Fitting a nanobody to a Dabb family protein

The chemical problem on this Dabb family protein from Segeticoccus rhizosphaerae was one of mixed surfaces. Its helices and strands placed greasy side chains among histidines, arginines and acids, so a nanobody had to cover hydrophobic surface without stranding polar groups. None of what follows was tested at the bench; both structures and outcomes are computed predictions.

Target sequence: MTIRHIVLFRLREGVSHDDPRVAEAVAGSAGLRTTVPGGEDWRIGADTSGREVSADFGGVGDFETPAVLRAFLTHPDHVAAADRWTRIAVWTVCDLEIPSR

Starting nanobody: QVQLVESGGGLVQAGGSLRLSCAASGYTSSIALIGWYRQAPGKERELVAGIITDNGKTYYADSVKGRFTISRDNAKNTVYLQMNSLKPEDTAVYYCAALGDEDLLRPYWGQGTQVTVSS

Predicted complex (target, then binder):
Amino acid sequence: MTIRHIVLFRLREGVSHDDPRVAEAVAGSAGLRTTVPGGEDWRIGADTSGREVSADFGGVGDFETPAVLRAFLTHPDHVAAADRWTRIAVWTVCDLEIPSR
Amino acid sequence: QVQLVESGGGLVQAGGSLRLSCAASGYTSSIALIGWYRQAPGKERELVAGIITDNGKTYYADSVKGRFTISRDNAKNTVYLQMNSLKPEDTAVYYCAALGDEDLLRPYWGQGTQVTVSS
């Protein structure tokens, strides 16, 4: 059962897009696809639309099973990435079941 | 509310050993990961060791492999870090960290315990 893991980040009040901590958080999250087995489909990027309802950044990845997603989320590199985001942003998550490939 | 309580820190001579413990309480669901991070003055917090509770998989920083061992007792919410062959560069505040099954994106941290290794 493949899981599509979706995360939307909104920067906290007072945190600008130019804050070096933002670049660190984005880079740390972007690197997870290369350092964490099973997360090769993980991607993160900045919002391009700028709508009132838009988040500032979004991440998405497809994980072969719920167990693979759990291993990704509990990997120490992910813990470090999550810690960086907690300092500068809030987020919301949606995990969808999608057909296996 | 999740609480993490560290103990076992202190002053030790280089080459010596310490054993840290961390007890987690206040979870309404199982713990997914529990482990140790450390922070030396002026440096970022870094992984030391962690254990995934479902399958027992462990993670270690390269700098501590072969010297430190993470383990759990039969109670699922207590973890130990056995630190052998301690070096002055191991001096730091050691923080227990945990992820609960209900929020794998929100790590909880203890208040930290000081480990000081003198030459």

Numbering is sequential along each chain, not an antibody scheme. Every substitution was made in the nanobody, on the best design so far, called the template.

Round 1 was Leu99→Arg/Asp101→Ser, both in CDR3. Leu99 had packed on the target's Thr74, and Asp101 had formed a salt bridge with its Arg70. The predicted grip loosened, and no reliable pose emerged. Removing an acid and adding a base near an arginine probably hurt, though neither substitution could be blamed alone.

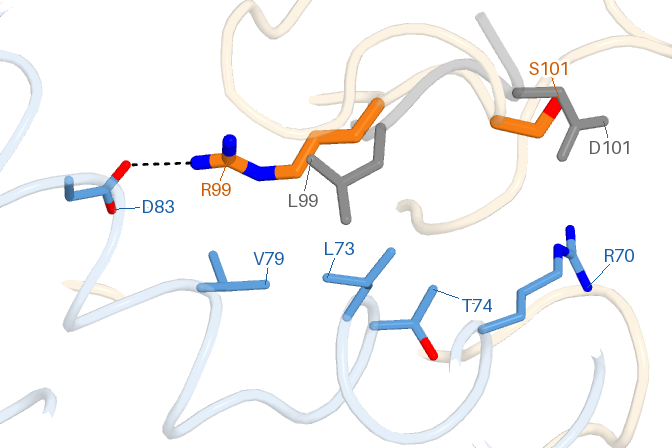
Leu99→Arg/Asp101→Ser near Arg70, Thr74 and Val79, with old side chains gray, new ones orange and target residues blue. The close-ups each come from a single predicted structure, whose polar contacts are dashed; a bond that most other predictions lack is treated as absent in the text.

Round 2 tried Asp54→Ile/Leu105→Phe. Asp54, in CDR2, had also paired with the target's Arg70, while CDR3's Leu105 rested on the target's Val93. The variant lost predicted affinity and could not be placed with confidence. Isoleucine cannot make a salt bridge, which may have masked any contribution from phenylalanine.

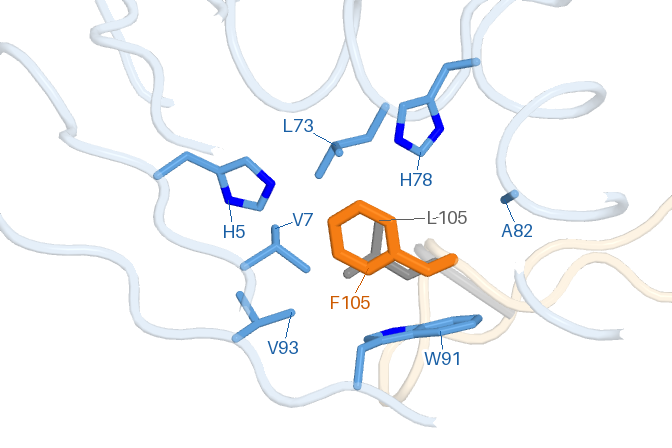
Leu105→Phe among the target's His5, Val7, Trp91 and Val93.

Round 3 combined Asp54→Ile/Pro107→Leu, replacing that same acid and a CDR3 proline lying against the target's Val79. Modelled binding was reduced, with the pose uncertain. The missing charge was again a suspect, as was losing proline's backbone constraint.

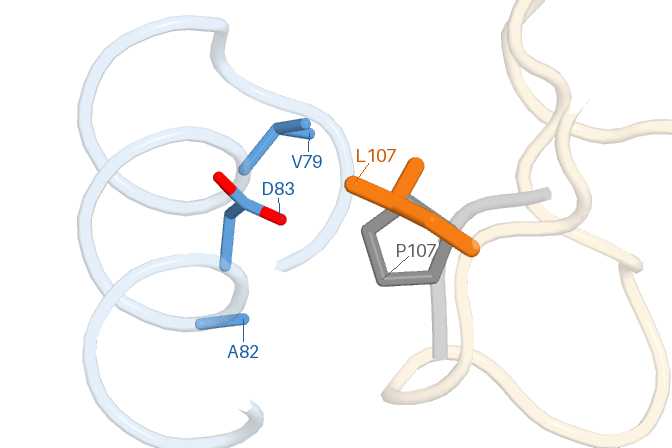
Pro107→Leu beside the target's Val79, Ala82 and Asp83.

Round 4 made Leu99→Phe/Leu104→Phe in CDR3. Leu99 had leaned on the target's Thr74, whereas Leu104 only grazed its Arg70, Leu73 and Thr74. The pair was predicted to be unfavorable for binding and gave no dependable pose. Two rings may have been too bulky against this helix.

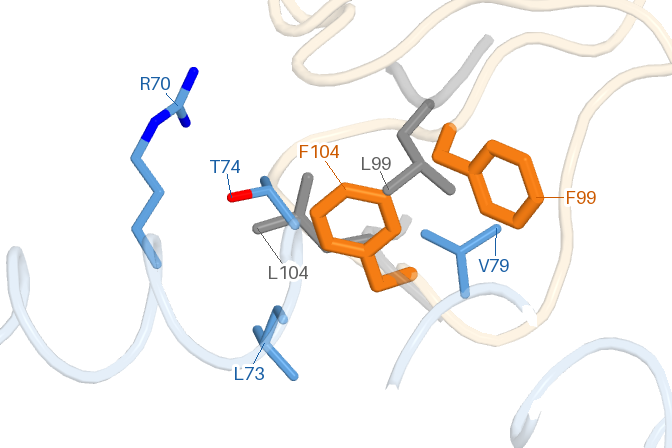
Leu99→Phe/Leu104→Phe near the target's Arg70, Leu73, Thr74 and Val79.

Round 5 used Asp54→Asn/Leu105→Phe, at the positions contacting the target's Arg70 and Val93. The modelled interface was less stable, its geometry unresolved. Asparagine keeps aspartate's shape without its charge, hinting that charge mattered, although the phenylalanine confounded the comparison.

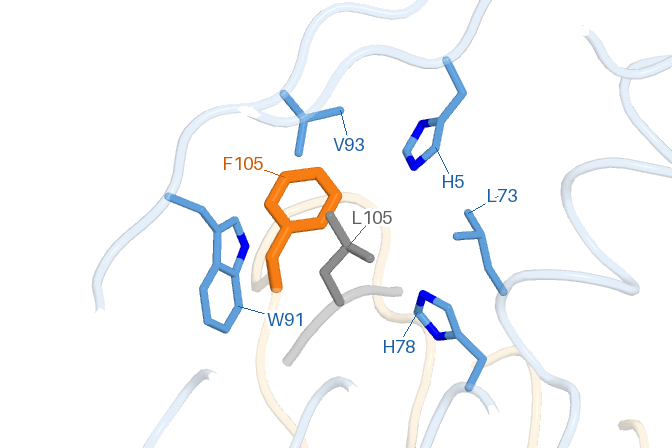
Leu105→Phe overlaid on the template's pose, near the target's His5, Trp91 and Val93.

Round 6 introduced Leu104→Pro, where leucine had brushed the target's Arg70, Leu73 and Thr74. This worsened predicted binding and left no convincing pose. Such light contacts explained little, but proline may have distorted the loop.

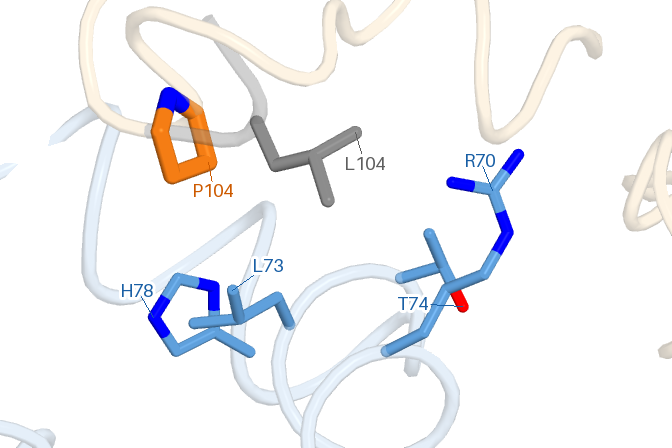
Leu104→Pro overlaid on the template's pose, near the target's Arg70, Leu73, Thr74 and His78.

Round 7 tested Pro107→Val, at the contact with the target's Val79. The computed grip weakened, and the nanobody found no clear placement. Valine is similarly small and greasy, so proline's ring probably mattered for loop shape.

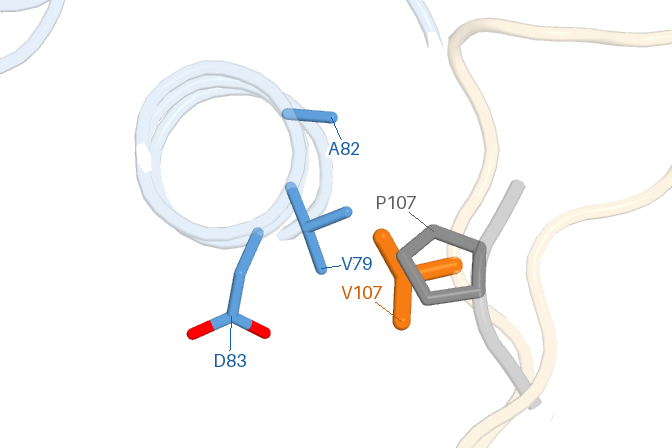
Pro107→Val facing the target's Val79, Ala82 and Asp83.

Round 8 brought Ile52→Thr/Leu105→Trp. Ile52, in CDR2, had packed on the target's Thr74, and Leu105 on its Val93. The variant showed a large gain in predicted affinity and became the template. The pose shifted, and Thr52 only skimmed Thr74. Trp105 hydrogen-bonded to the target's His5 and packed against its Val7, Phe9, Trp42, His78, Ala82 and Trp91. Nanobody Asp103 gained a hydrogen bond to target Trp91, and the Leu104 backbone one to target His78, although nanobody Arg106 now approached the like-charged target Arg12. An indole, with its broad face and NH donor, plausibly suited this aromatic, partly polar pocket, but the gain belonged to the pair.

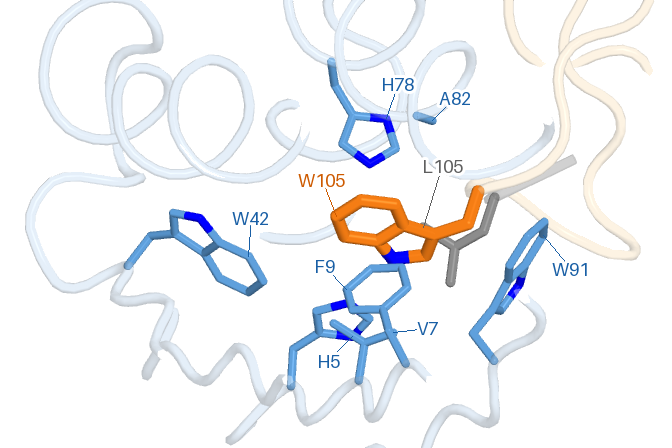
Leu105→Trp among the target's His5, Val7, Phe9, Trp42, His78, Ala82 and Trp91.

Round 9 was Thr52→Asp, where threonine had lightly touched the target's Thr74. Predicted binding fell sharply. Aspartate made the same faint contact, while nanobody Leu99 picked up Thr74 and framework Glu44 neared the target's Glu24. That repulsion, or the cost of desolvating an unpaired acid, might have been responsible.

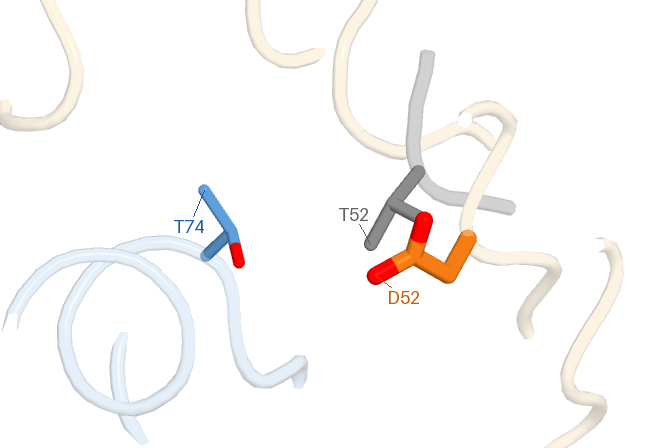
Thr52→Asp next to the target's Thr74.

Round 10 tried Leu104→Phe. By then leucine packed on the target's Leu73 and Thr74, with its backbone bonded to target His78. The substitution was computed to be strongly unfavorable. Phenylalanine held no lasting contact, and the separation of nanobody Arg106 from target Arg12 did not compensate. The ring probably could not fit where leucine had.

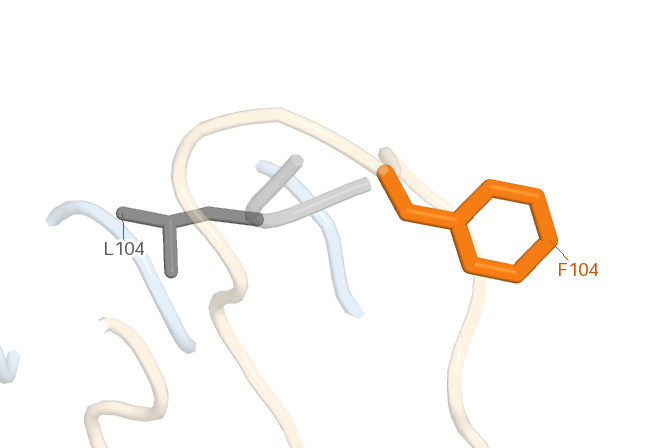
Leu104→Phe with the template overlaid on the new pose, and no target residue close enough to draw.

Round 11 paired Asp103→Asn/Pro107→Lys. Asp103 had packed on and hydrogen-bonded to the target's Trp91, and Pro107 now covered its Val79, Ala82 and Asp83. The predicted interface was far less stable, with no trustworthy pose. A weakened hydrogen bond, a lost loop constraint or both could have explained it.

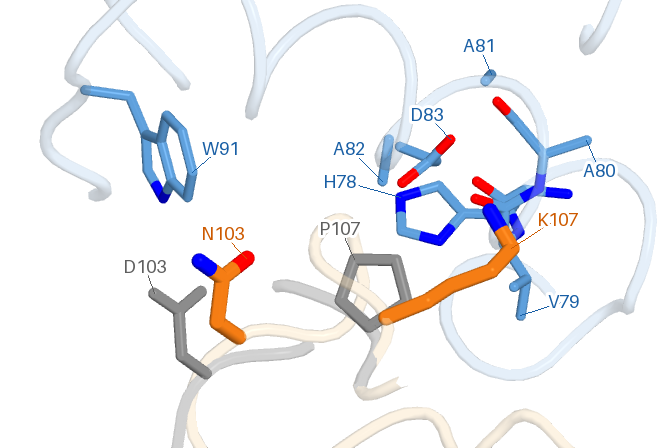
Asp103→Asn/Pro107→Lys overlaid on the template's pose, near the target's Val79, Ala82, Asp83 and Trp91.

Round 12 made Asp101→Gly, at one salt bridge to the target's Arg70. This greatly worsened modelled binding and left the pose undetermined. As in round 1, the lost carboxylate was a likely cause, and glycine may also have slackened CDR3.

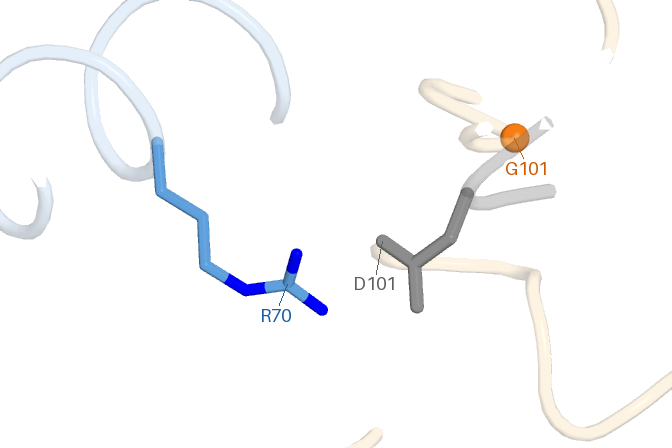
Asp101→Gly overlaid on the template's pose, beside the target's Arg70.

Round 13 made Asp54→Ala, at the other bridge to the target's Arg70. The predicted grip loosened drastically, without a credible pose. With this position finally changed alone, it appeared that the arginine needed both acids, consistent with rounds 2, 3 and 5.

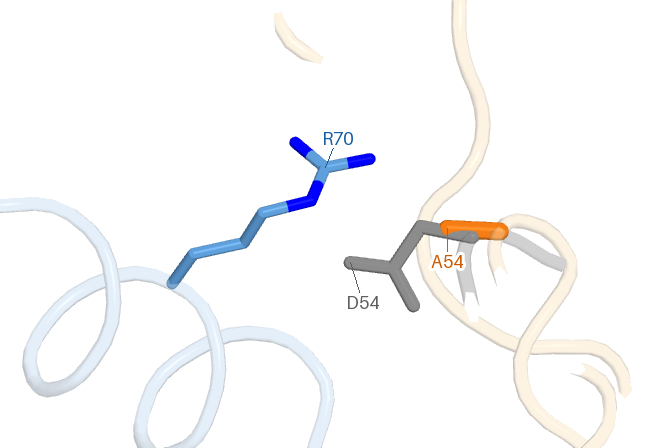
Asp54→Ala overlaid on the template's pose, beside the target's Arg70.

Round 14 tested Trp105→Ser, replacing the indole that filled the target's pocket and bonded to its His5. The variant suffered a large loss in computed affinity and had no well-defined pose. Serine presumably left the pocket empty, which supported tryptophan as an anchor.

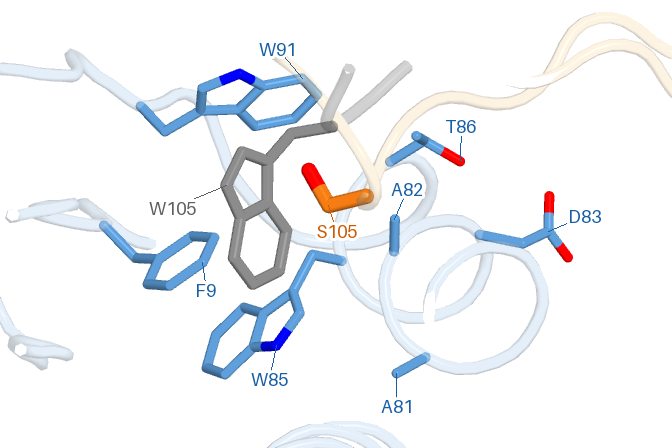
Trp105→Ser overlaid on the template's pose, near the target's Phe9, Ala82, Trp85 and Trp91.

Round 15 introduced Gly100→Leu, at a CDR3 position with no persistent target contact. Predicted binding improved, and the variant became the template. Leucine made no steady contact either, so the contacts did not explain the gain. It may have restrained the loop.

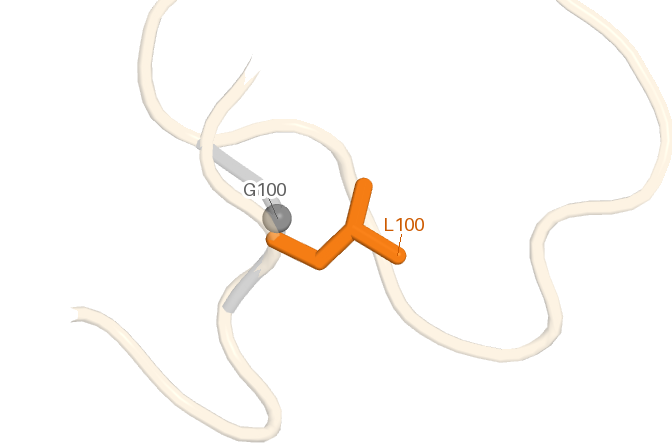
Gly100→Leu, with no target residue close enough to draw.

Round 16 tried Leu33→Phe in CDR1, where leucine had packed on the target's Thr74. This was favorable for predicted binding and was kept. Phenylalanine lay on the target's Pro76 and Val79, while nanobody Thr52 settled onto Thr74. The wider ring probably covered this nonpolar patch better.

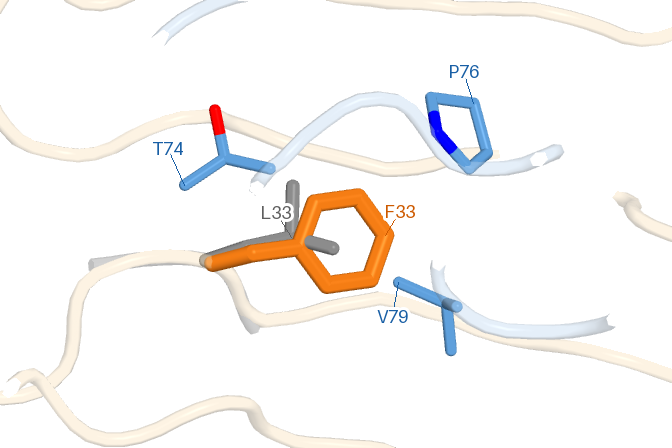
Leu33→Phe against the target's Thr74, Pro76 and Val79.

The best design overall carried Leu33→Phe/Ile52→Thr/Gly100→Leu/Leu105→Trp. Its modelled interface was confident, and it was predicted to bind far better than the start.

Final nanobody: QVQLVESGGGLVQAGGSLRLSCAASGYTSSIAFIGWYRQAPGKERELVAGITTDNGKTYYADSVKGRFTISRDNAKNTVYLQMNSLKPEDTAVYYCAALLDEDLWRPYWGQGTQVTVSS

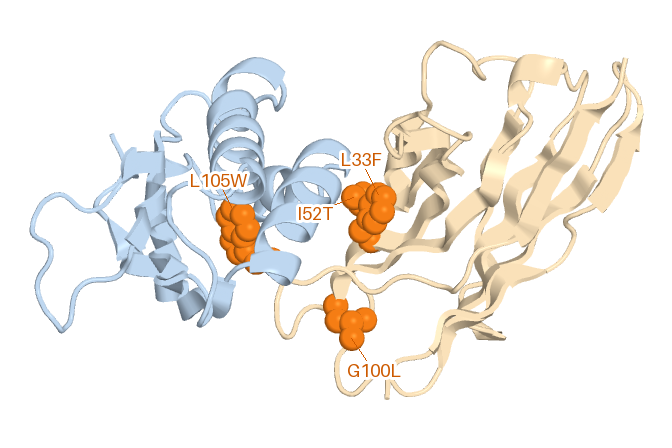
The final complex, with the target pale blue, the nanobody pale orange and side chains differing from the start as orange spheres.

For this target, the predictions favored tryptophan at nanobody position 105, filling the pocket around the target's Phe9, Trp42 and Trp91 and bonding to its His5. They favored aspartates at 54 and 101 for the target's Arg70. Along the target's helical face, they preferred phenylalanine at 33, leucine at 104 and proline at 107, with neutral threonine at 52 and leucine over glycine at the noncontacting position 100. Nanobody Asp103 on target Trp91, and framework Tyr37, Glu44 and Trp109 bonding to the target's Pro76 backbone, Arg84 and Asp83 respectively, added support, though none was tested alone. The changes to avoid, by these predictions, were neutralizing either Arg70 partner, shrinking 105, putting an acid at 52, using phenylalanine or proline at 104, and replacing the proline at 107.